# Side-chain changes in an antibody against a Nocardia TetR family regulator

The site on this Nocardia TetR family transcriptional regulator poses a mixed chemical problem. Glutamates and glutamines, which need polar partners when buried, sit among hydrophobic side chains across helix, strand and loop. An antibody Fv has to cover the greasy patches without stranding the polar groups.

Target sequence: MSALWPAIKATPERQVRTLEATIAALRRRWDGRADCVADPAVSALFRDLDTEVAAYLQLCAERSQTQWIEPVEAIAAYVVAVMQGTILRWLADCDDETTLVVFDDLVSTLTTKAVDL

Starting Fv: VH: EVQLQESGPSLVKPSQTLSLTCSVTGDSVTSGYWSWIRKFPGNKLEYMGYINPSGSAYYHPSLKSRISITRDTSKNQYYLQLNSVTTEDTATYYCASYQLDVWGAGTTVTVSS VL: DIVLTQSPATLSVTPGDSVSLSCRASQSVVSALHWYQQKSHESPRLLIKYASYRDSGIPSRFSGSGSGTDFTLSINSVETEDFGMYFCQQEFLSPLTFGGGTKLEIK

Predicted structure:
């Protein structure tokens, strides 16, 4: 997990495209008074991210011979939300130190959600 | 040792609401993730949904418009409510831990006029 | 939804035989696949979690293997108490789904 931030920094195109799509969907809602209507394309991007993170979480559990005690899909959504919010603020302030602290806390939180097999 | 037990009616008329109770012993309903599963005639199992420690529920998409899972922390129970039932909802209903390693005994519900 | 296809639908064996039951997923579930046994008038019983880990108290004649989309439950030297239904279940994505089951019956 501590290698997660360097990997994200090394592949910024996908993260930026996901953020761009999200921002565009939000601007459409705010411009036209907000009803919460799901945007199919942006929803698909988040489902793809959630699926990739879920696969990563399962691989981590397999290698450490642990099991998640919470629904992996919910953990994945939590991780994606933290990643997207952290990347957004990093794009604004370029603060690598805060980004690493947030991701270290995320990793610490995730270890509380796994137990030995 | 965690134990789960279903209770509720065995017969419900079409268009009515099916209400079932799961009593939890050996653990708190607020300390885990708790599920409802049903088994149709013909041995088909369907995962219906779960309730998390904060009381938020998550549902199978096909049931989302008519299902509710709730809890009462003072009784250490959680509940299934399924609205507008039809004969296709006839099944054996189980409560279970989210990990599906602890199951109740099951209760058979028939939906019939 | 992730579809789990179990084969064969029915498996007739004599006690002492060794058998393998197949579960195929419509997309990768990594190793988040579990196996259950259900005998008549009983609740399902967890046998194998995460493809290959026996649950506490499960006899060593049960074993699981596979990852991704193809999974196998093996029963080495079937005993008379092993007859019944066997289900696989995926925990990778909501909604959680089960396979259609394999009936293990006496020949």
């Amino acid at each position: 997990m501590s290698a997660l931030w360097p990997a994200i920094k090394a592949t910024p195109e996908r993260q930026v495209r996901t953020l761009e799509a999200t921002i565009a969907a939000l601007r459409r809602r705010w411009d036209g008074r907000a009803d919460c209507v799901a945007d199919p394309a942006v929803s698909a991007l988040f489902r793809d991210l959630d699926t990739e993170v879920a696969a990563y979480l399962q691989l981590c559990a397999e290698r450490s011979q642990t099991q998640w005690i919470e629904p992996v899909e919910a953990i994945a959504a939590y991780v994606v939300a933290v990643m997207q919010g952290t990347i957004l603020r990093w794009l604004a302030d370029c603060d690598d130190e805060t980004t690493l602290v947030v991701f270290d806390d995320l990793v610490s939180t995730l270890t509380t959600k796994a137990v030995d097999l | 040792e965690v134990q789960l037990q279903e209770s509720g009616p065995s017969l419900v008329k079409p268009s009515q609401t099916l209400s079932l109770t799961c009593s939890v012993t050996g653990d708190s309903v607020t300390s885990g993730y708790w599920s409802w599963i049903r088994k149709f005639p013909g041995n088909k199992l369907e995962y219906m949904g779960y309730i998390n420690p904060s009381g938020s529920a998550y549902y199978h998409p096909s049931l989302k418009s008519r299902i509710s899972i709730t809890r009462d922390t003072s009784k250490n129970q959680y509940y299934l409510q399924l609205n507008s039932v039809t004969t296709e909802d006839t099944a054996t209903y189980y409560c279970a831990s989210y990990q599906l390693d602890v199951w109740g005994a099951g209760t058979t519900v028939t939906v019939s006029s | 939804d992730i579809v789990l296809t179990q084969s064969p639908a029915t498996l007739s064996v004599t006690p002492g035989d060794s058998v393998s039951l197949s579960c195929r997923a419509s997309q990768s579930v990594v190793s988040a696949l579990h196996w259950y046994q259900q005998k008549s008038h009983e609740s399902p019983r967890l046998l194998i979690k995460y493809a290959s880990y026996r649950d506490s108290g499960i006899p060593s004649r049960f074993s699981g293997s596979g990852s991704g989309t193809d999974f196998t439950l093996s029963i080495n030297s079937v005993e008379t108490e092993d007859f019944g239904m066997y289900f696989c279940q995926q925990e990778f994505l909501s909604p959680l789904t089960f396979g259609g089951g394999t009936k293990l019956e006496i020949k």

All structures and binding effects here are computed, so however plausible, they remain unmeasured predictions. Numbering is sequential along each chain. Antibody residues are marked HC (heavy chain) or LC (light chain), and unmarked residues belong to the target.

## LC Y53R

Of the starting design and the LC Y53R variant, the better predicted binder is the starting design. In CDR-L2, the tyrosine packs against L117. Arginine may be a poorer partner for leucine, but the variant has no reliable pose to confirm this.

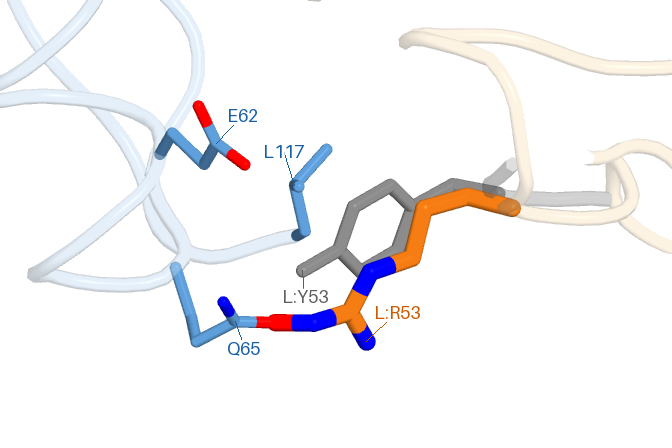
LC Y53R near E62, Q65 and L117, with the old side chain gray, the new one orange and target residues blue. Each close-up shows one of several predicted models, with close polar atoms joined by dashes; only those that persist from model to model count as bonds in the text.

## HC Y50K

The HC Y50K variant is predicted to bind much less strongly than the working design, still the starting sequence. The CDR-H2 tyrosine rests on P71, and a charge may be unwelcome beside that nonpolar ring. The modelled complex is too uncertain to tell.

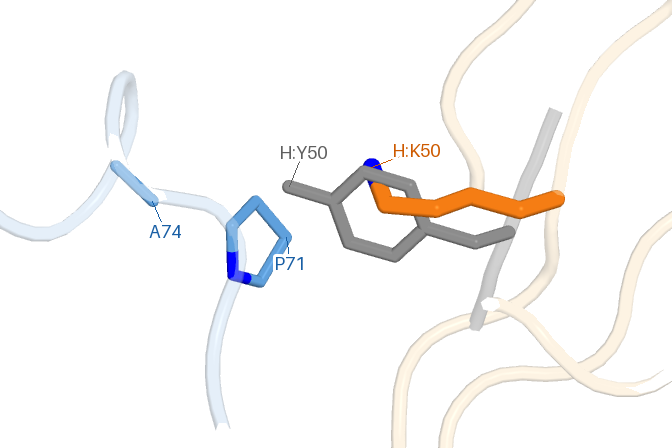
HC Y50K with target P71 and A74.

## HC Y98V, LC Y50K and LC S94F

If HC Y98V, LC Y50K and LC S94F are introduced, predicted binding weakens sharply. The original side chains pack on P71, pack on Q67 and L117, and hydrogen-bond to E73, respectively. No dependable pose emerges, and the loss cannot be assigned to one change.

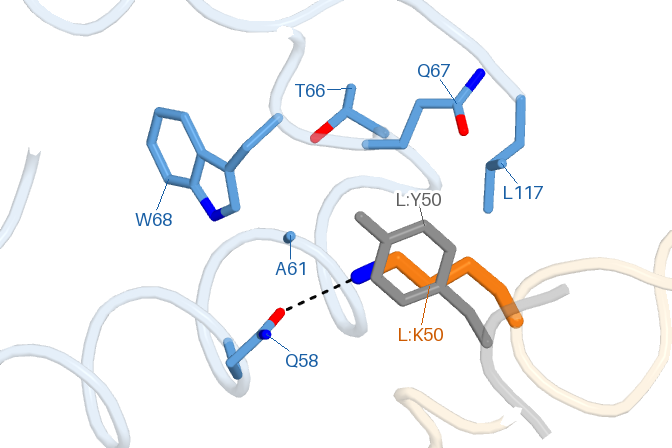
LC Y50K with target Q58, Q67, W68 and L117.

## HC P53R, LC Y53H and LC L96Y

Together, HC P53R, LC Y53H and LC L96Y look like an improvement in predicted binding. In CDR-H2, arginine forms a salt bridge with E70 where proline had no steady contact. The histidine keeps the L117 packing and adds a hydrogen bond to Q65, while the CDR-L3 tyrosine just reaches P71 and E73. Any of these may contribute, and all three enter the working design.

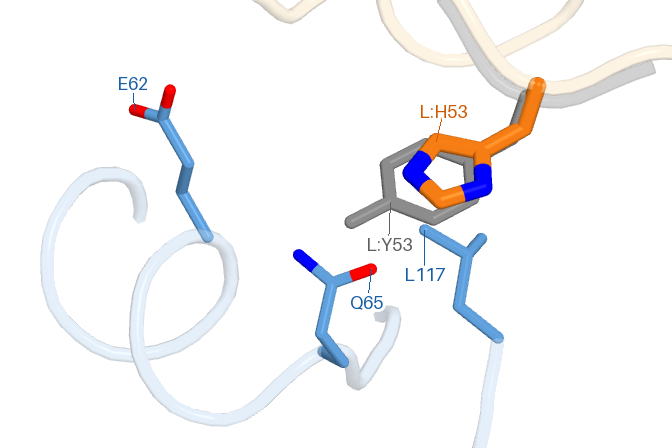
LC Y53H with target E62, Q65 and L117.

## LC S31N

Between the working design and the LC S31N variant, the prediction favors the variant. The CDR-L1 serine hydrogen-bonds to E62, whereas the longer asparagine bonds to Q58 and packs against E62. Pairing amide with amide on this helix plausibly helps, and the change is kept.

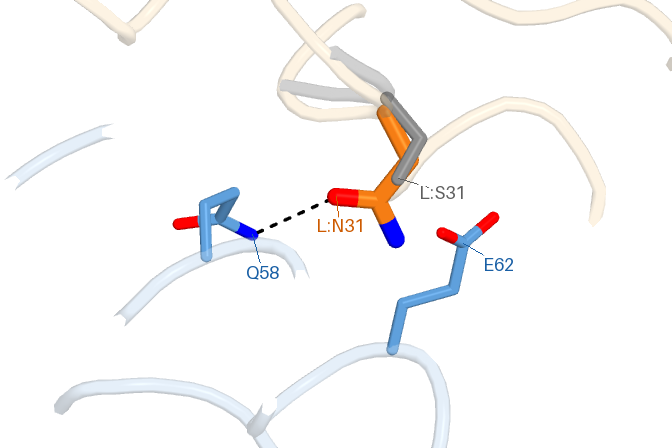
LC S31N with target Q58 and E62.

## HC Q99I, LC Y50S and LC E91N

The variant with HC Q99I, LC Y50S and LC E91N is predicted to bind more strongly. In CDR-H3, isoleucine packs on I69, which glutamine by now only brushes. The serine gives up Q67 but keeps L117, and the asparagine, though barely in contact, removes a negative charge near E73. HC Y98 also gains I69, and LC F92 gains V72. Better hydrophobic packing and less repulsion are both possible causes, and all three changes carry forward.

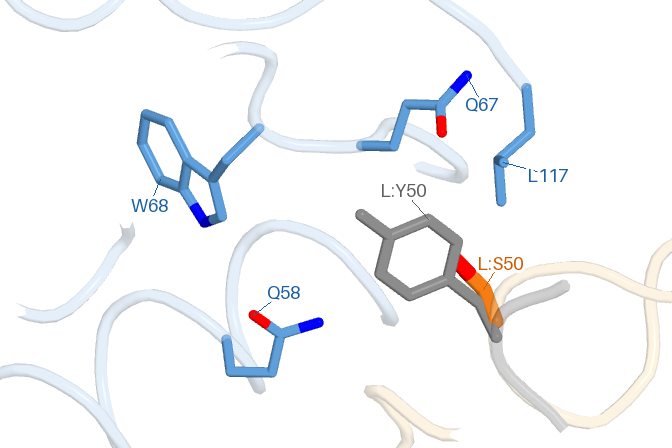
LC Y50S with target Q58, Q67, W68 and L117.

## HC Y33D, HC I99Q and LC Y96M

With HC Y33D, HC I99Q and LC Y96M, binding is expected to weaken. The CDR-H1 aspartate loses the tyrosine's hydrogen bond to E70 and packing on E70 and P71, and the HC R53 salt bridge goes too. Glutamine trades I69 packing for a bond to the W68 backbone. Methionine drops the hydrogen bond that LC Y96 makes to E73 in the working design. Both glutamates thus lose partners, a likely cost.

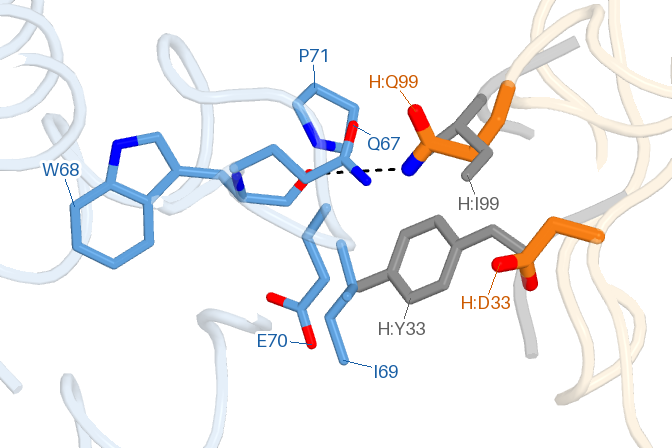
HC I99Q and HC Y33D with target W68, I69, E70 and P71.

## LC V29N, LC S50K and LC H53N

The LC V29N, LC S50K and LC H53N variant looks like a large step backward in the prediction. The lysine keeps L117 and bonds to the T66 backbone, but LC N53 only grazes L117 and LC N29 loses valine's faint touch on Q58. LC N31 and LC A32 also lose their helix contacts, suggesting that CDR-L1 is displaced.

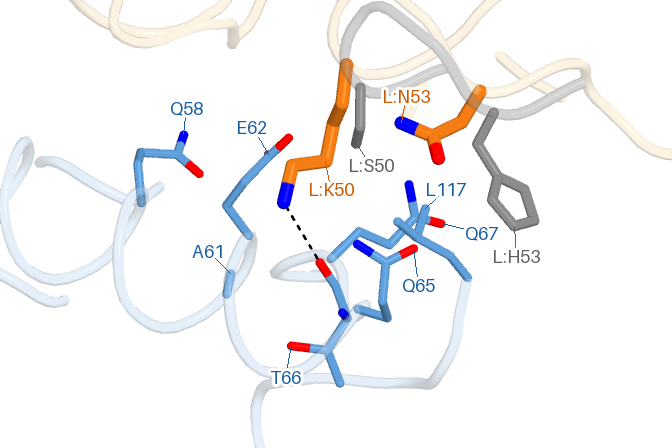
LC S50K and LC H53N with target Q65, T66, Q67 and L117.

## HC Y98R

Set against the HC Y98R variant, the working design is the better predicted binder. The CDR-H3 tyrosine lies across I69, E70 and P71. Arginine keeps only P71 and bonds to the W68 backbone, while HC I99 loses I69. The new bond apparently does not repay the ring's broad coverage.

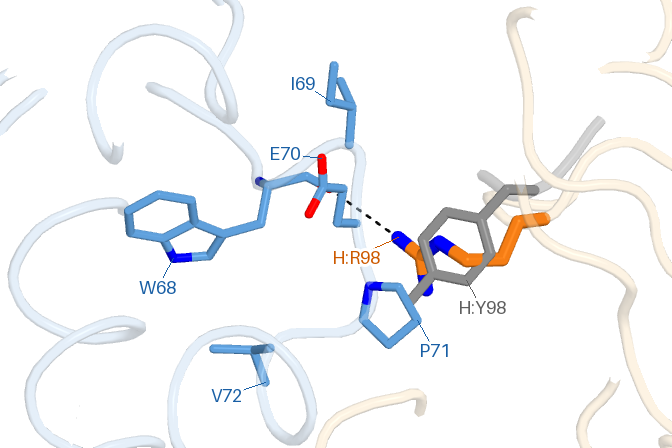
HC Y98R with target W68, I69, E70 and P71.

## HC Y33D

On its own, HC Y33D is predicted to bind less strongly than the working design. Aspartate barely reaches the loop that tyrosine packs and hydrogen-bonds against, and it brings a like charge toward E70. HC R53 and HC I99 lose packing too. This change could therefore explain at least part of the earlier combined loss.

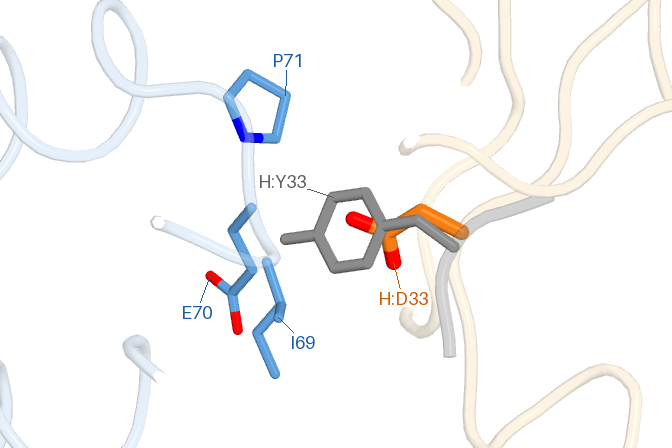
HC Y33D with target I69, E70 and P71.

## HC Y33V, HC Y50S and LC F92L

If HC Y33V, HC Y50S and LC F92L are introduced, predicted binding stays about the same. Valine still packs on E70 and P71, without the hydrogen bond, and serine leaves P71. In CDR-L3, leucine keeps Q58 but gives up A54, A55 and V72. The HC I99 packing and LC Y96 hydrogen bond also lapse. New LC L93 packing on T51 and E73 may compensate, though the contacts do not fully explain the tie. The working design stands.

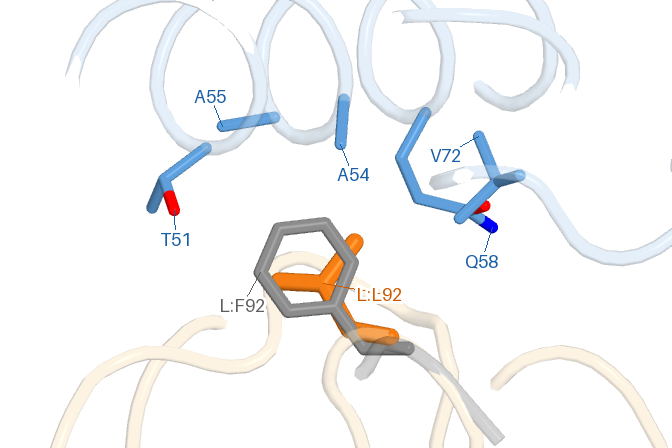
LC F92L with target A54, A55, Q58 and V72.

## HC V29I, HC G32Q and HC I99H

In predicted binding, HC V29I, HC G32Q and HC I99H look like a wash and are not kept. Neither CDR-H1 position holds a contact before or after. Histidine retains I69 and adds hydrogen bonds to Q67 and the W68 backbone. Those gains may be offset as LC Y96 loses its E73 bond and HC R53 approaches the like-charged K113.

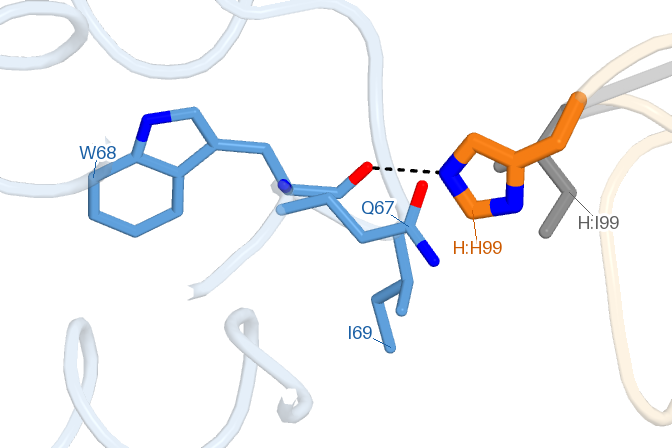
HC I99H with target Q67, W68 and I69.

## LC A32F

Of the working design and the LC A32F variant, the working design is by far the better predicted binder. The CDR-L1 alanine packs on Q58, and phenylalanine reaches V72 as well. Despite some gains nearby, LC V30 loses L59, LC S50 loses L117 and LC F92 loses A55. The ring probably wedges the light chain out of position.

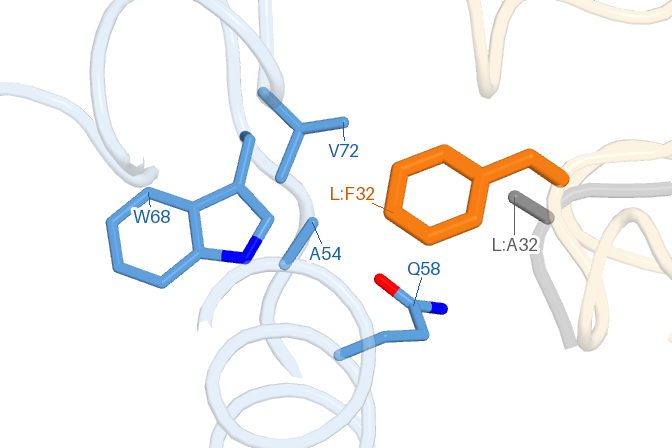
LC A32F with target A54, Q58, W68 and V72.

## LC V29N, LC L93F and LC Y96R

The variant with LC V29N, LC L93F and LC Y96R is predicted to bind less strongly. The asparagine, like valine, only grazes Q58, and neither new CDR-L3 side chain holds a contact. Despite its charge, arginine forms no salt bridge with E73, which loses its hydrogen bonds from both LC Y96 and LC S94. LC N31 also switches its bond from Q58 to E62. The stranded E73 is a likely cost.

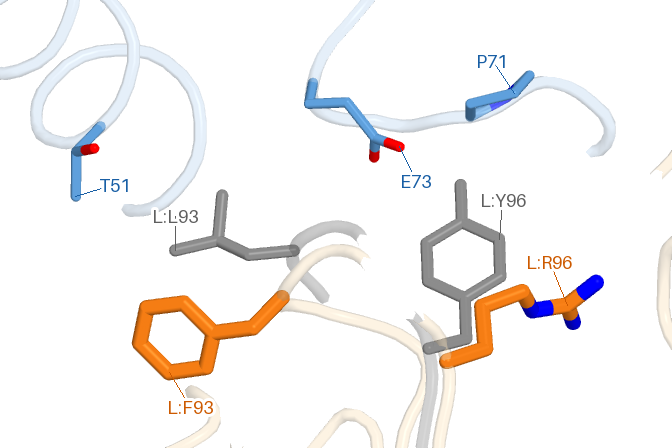
LC Y96R and LC L93F with target T51, P71 and E73.

## HC Y98S, LC F92W and LC Y96V

Introducing HC Y98S, LC F92W and LC Y96V greatly weakens predicted binding. The tryptophan position gains hydrogen bonds to V72 and E73 but leaves A55 and Q58. Serine and valine lose their tyrosines' hold on the loop from I69 to E73, while HC Y33 and HC Y50 come off P71. Uncovering that proline may outweigh the new bonds.

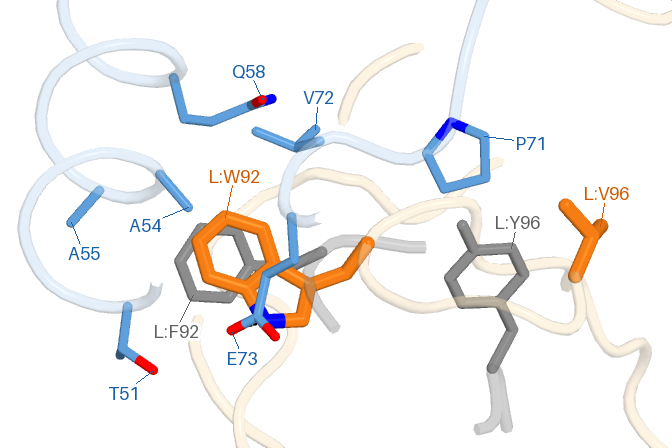
LC F92W and LC Y96V with target A54, Q58, P71, V72 and E73.

## LC N31S

The LC N31S reversion looks like a draw in the prediction, so asparagine stays. Serine lacks the E62 packing but now hydrogen-bonds to Q58, unlike in the starting design. The earlier gain may therefore reflect the Q58 bond more than asparagine itself.

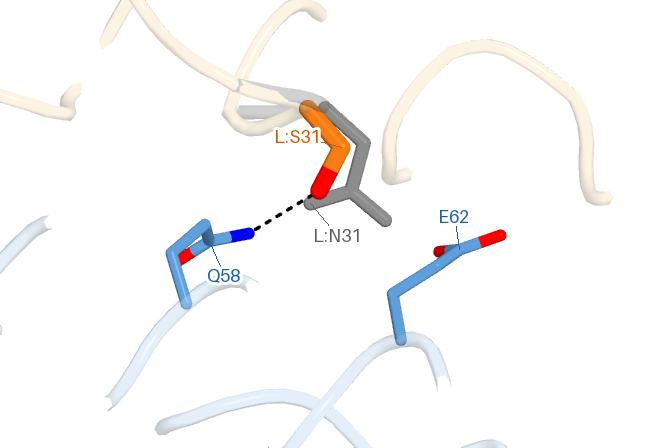
LC N31S with target Q58 and E62.

## LC S50V

Between the working design and the LC S50V variant, neither is the better predicted binder. Both small side chains pack on L117, so the hydroxyl appears dispensable. Serine stays.

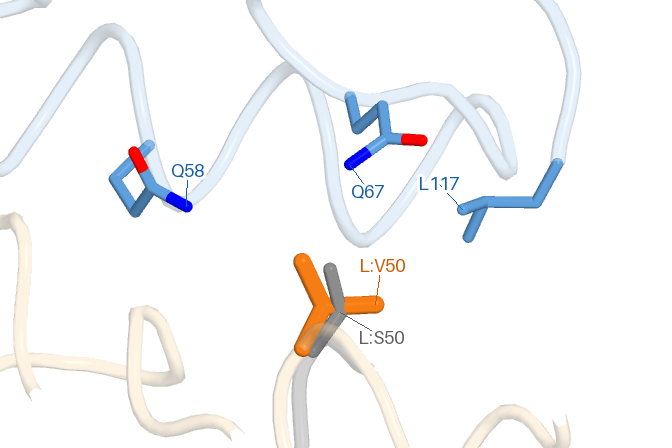
LC S50V with target Q58, Q67 and L117.

## HC I99V, LC F92L and LC S94N

The variant with HC I99V, LC F92L and LC S94N is predicted to bind about as strongly as the working design, which stands. Valine preserves the I69 packing, and asparagine the E73 hydrogen bonds. Leucine again keeps only Q58 and the LC Y96 bond lapses, perhaps balanced by LC L93 packing on T51 and E73.

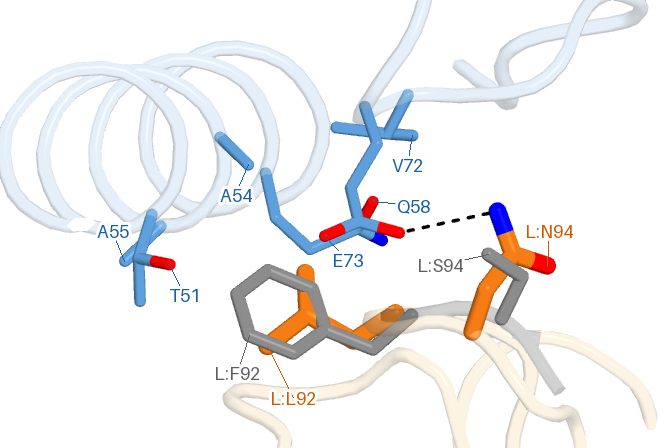
LC F92L and LC S94N with target A55, Q58, V72 and E73.

## The resulting design and its site

The best design carries HC P53R and HC Q99I with LC S31N, LC Y50S, LC Y53H, LC E91N and LC L96Y. It is predicted to bind far better than the start, with a confidently modelled interface.

Final Fv: VH: EVQLQESGPSLVKPSQTLSLTCSVTGDSVTSGYWSWIRKFPGNKLEYMGYINRSGSAYYHPSLKSRISITRDTSKNQYYLQLNSVTTEDTATYYCASYILDVWGAGTTVTVSS VL: DIVLTQSPATLSVTPGDSVSLSCRASQSVVNALHWYQQKSHESPRLLIKSASHRDSGIPSRFSGSGSGTDFTLSINSVETEDFGMYFCQQNFLSPYTFGGGTKLEIK

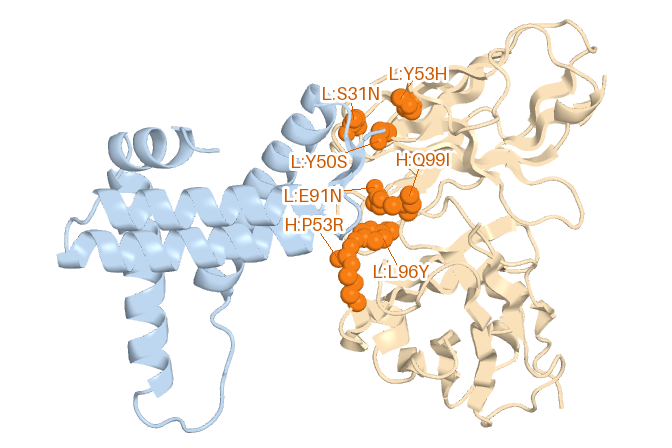
The final complex, with the target pale blue, the binder pale orange and side chains that differ from the start as orange spheres.

The predictions favor broad packing over I69, E70 and P71, with tyrosine at HC 98, an uncharged packing residue at HC 33, and isoleucine, valine or histidine at HC 99. They also favor partners for the glutamates: HC R53 for E70, and serine or asparagine at LC 94 with LC Y96 for E73. Along the helix, they favor a hydrogen bond from LC 31 to Q58, a small LC 32, and phenylalanine or leucine at LC 92. Serine or valine at LC 50 and histidine at LC 53 cover L117, although many of these preferences rest on combined changes.

The single changes to avoid are aspartate at HC 33, lysine at HC 50, arginine at HC 98 or LC 53, and a bulky ring at LC 32. Lysine at LC 50 is also suspect, though never tested alone. Even on this acidic site, positive charge seems to pay only where it actually reaches a carboxylate.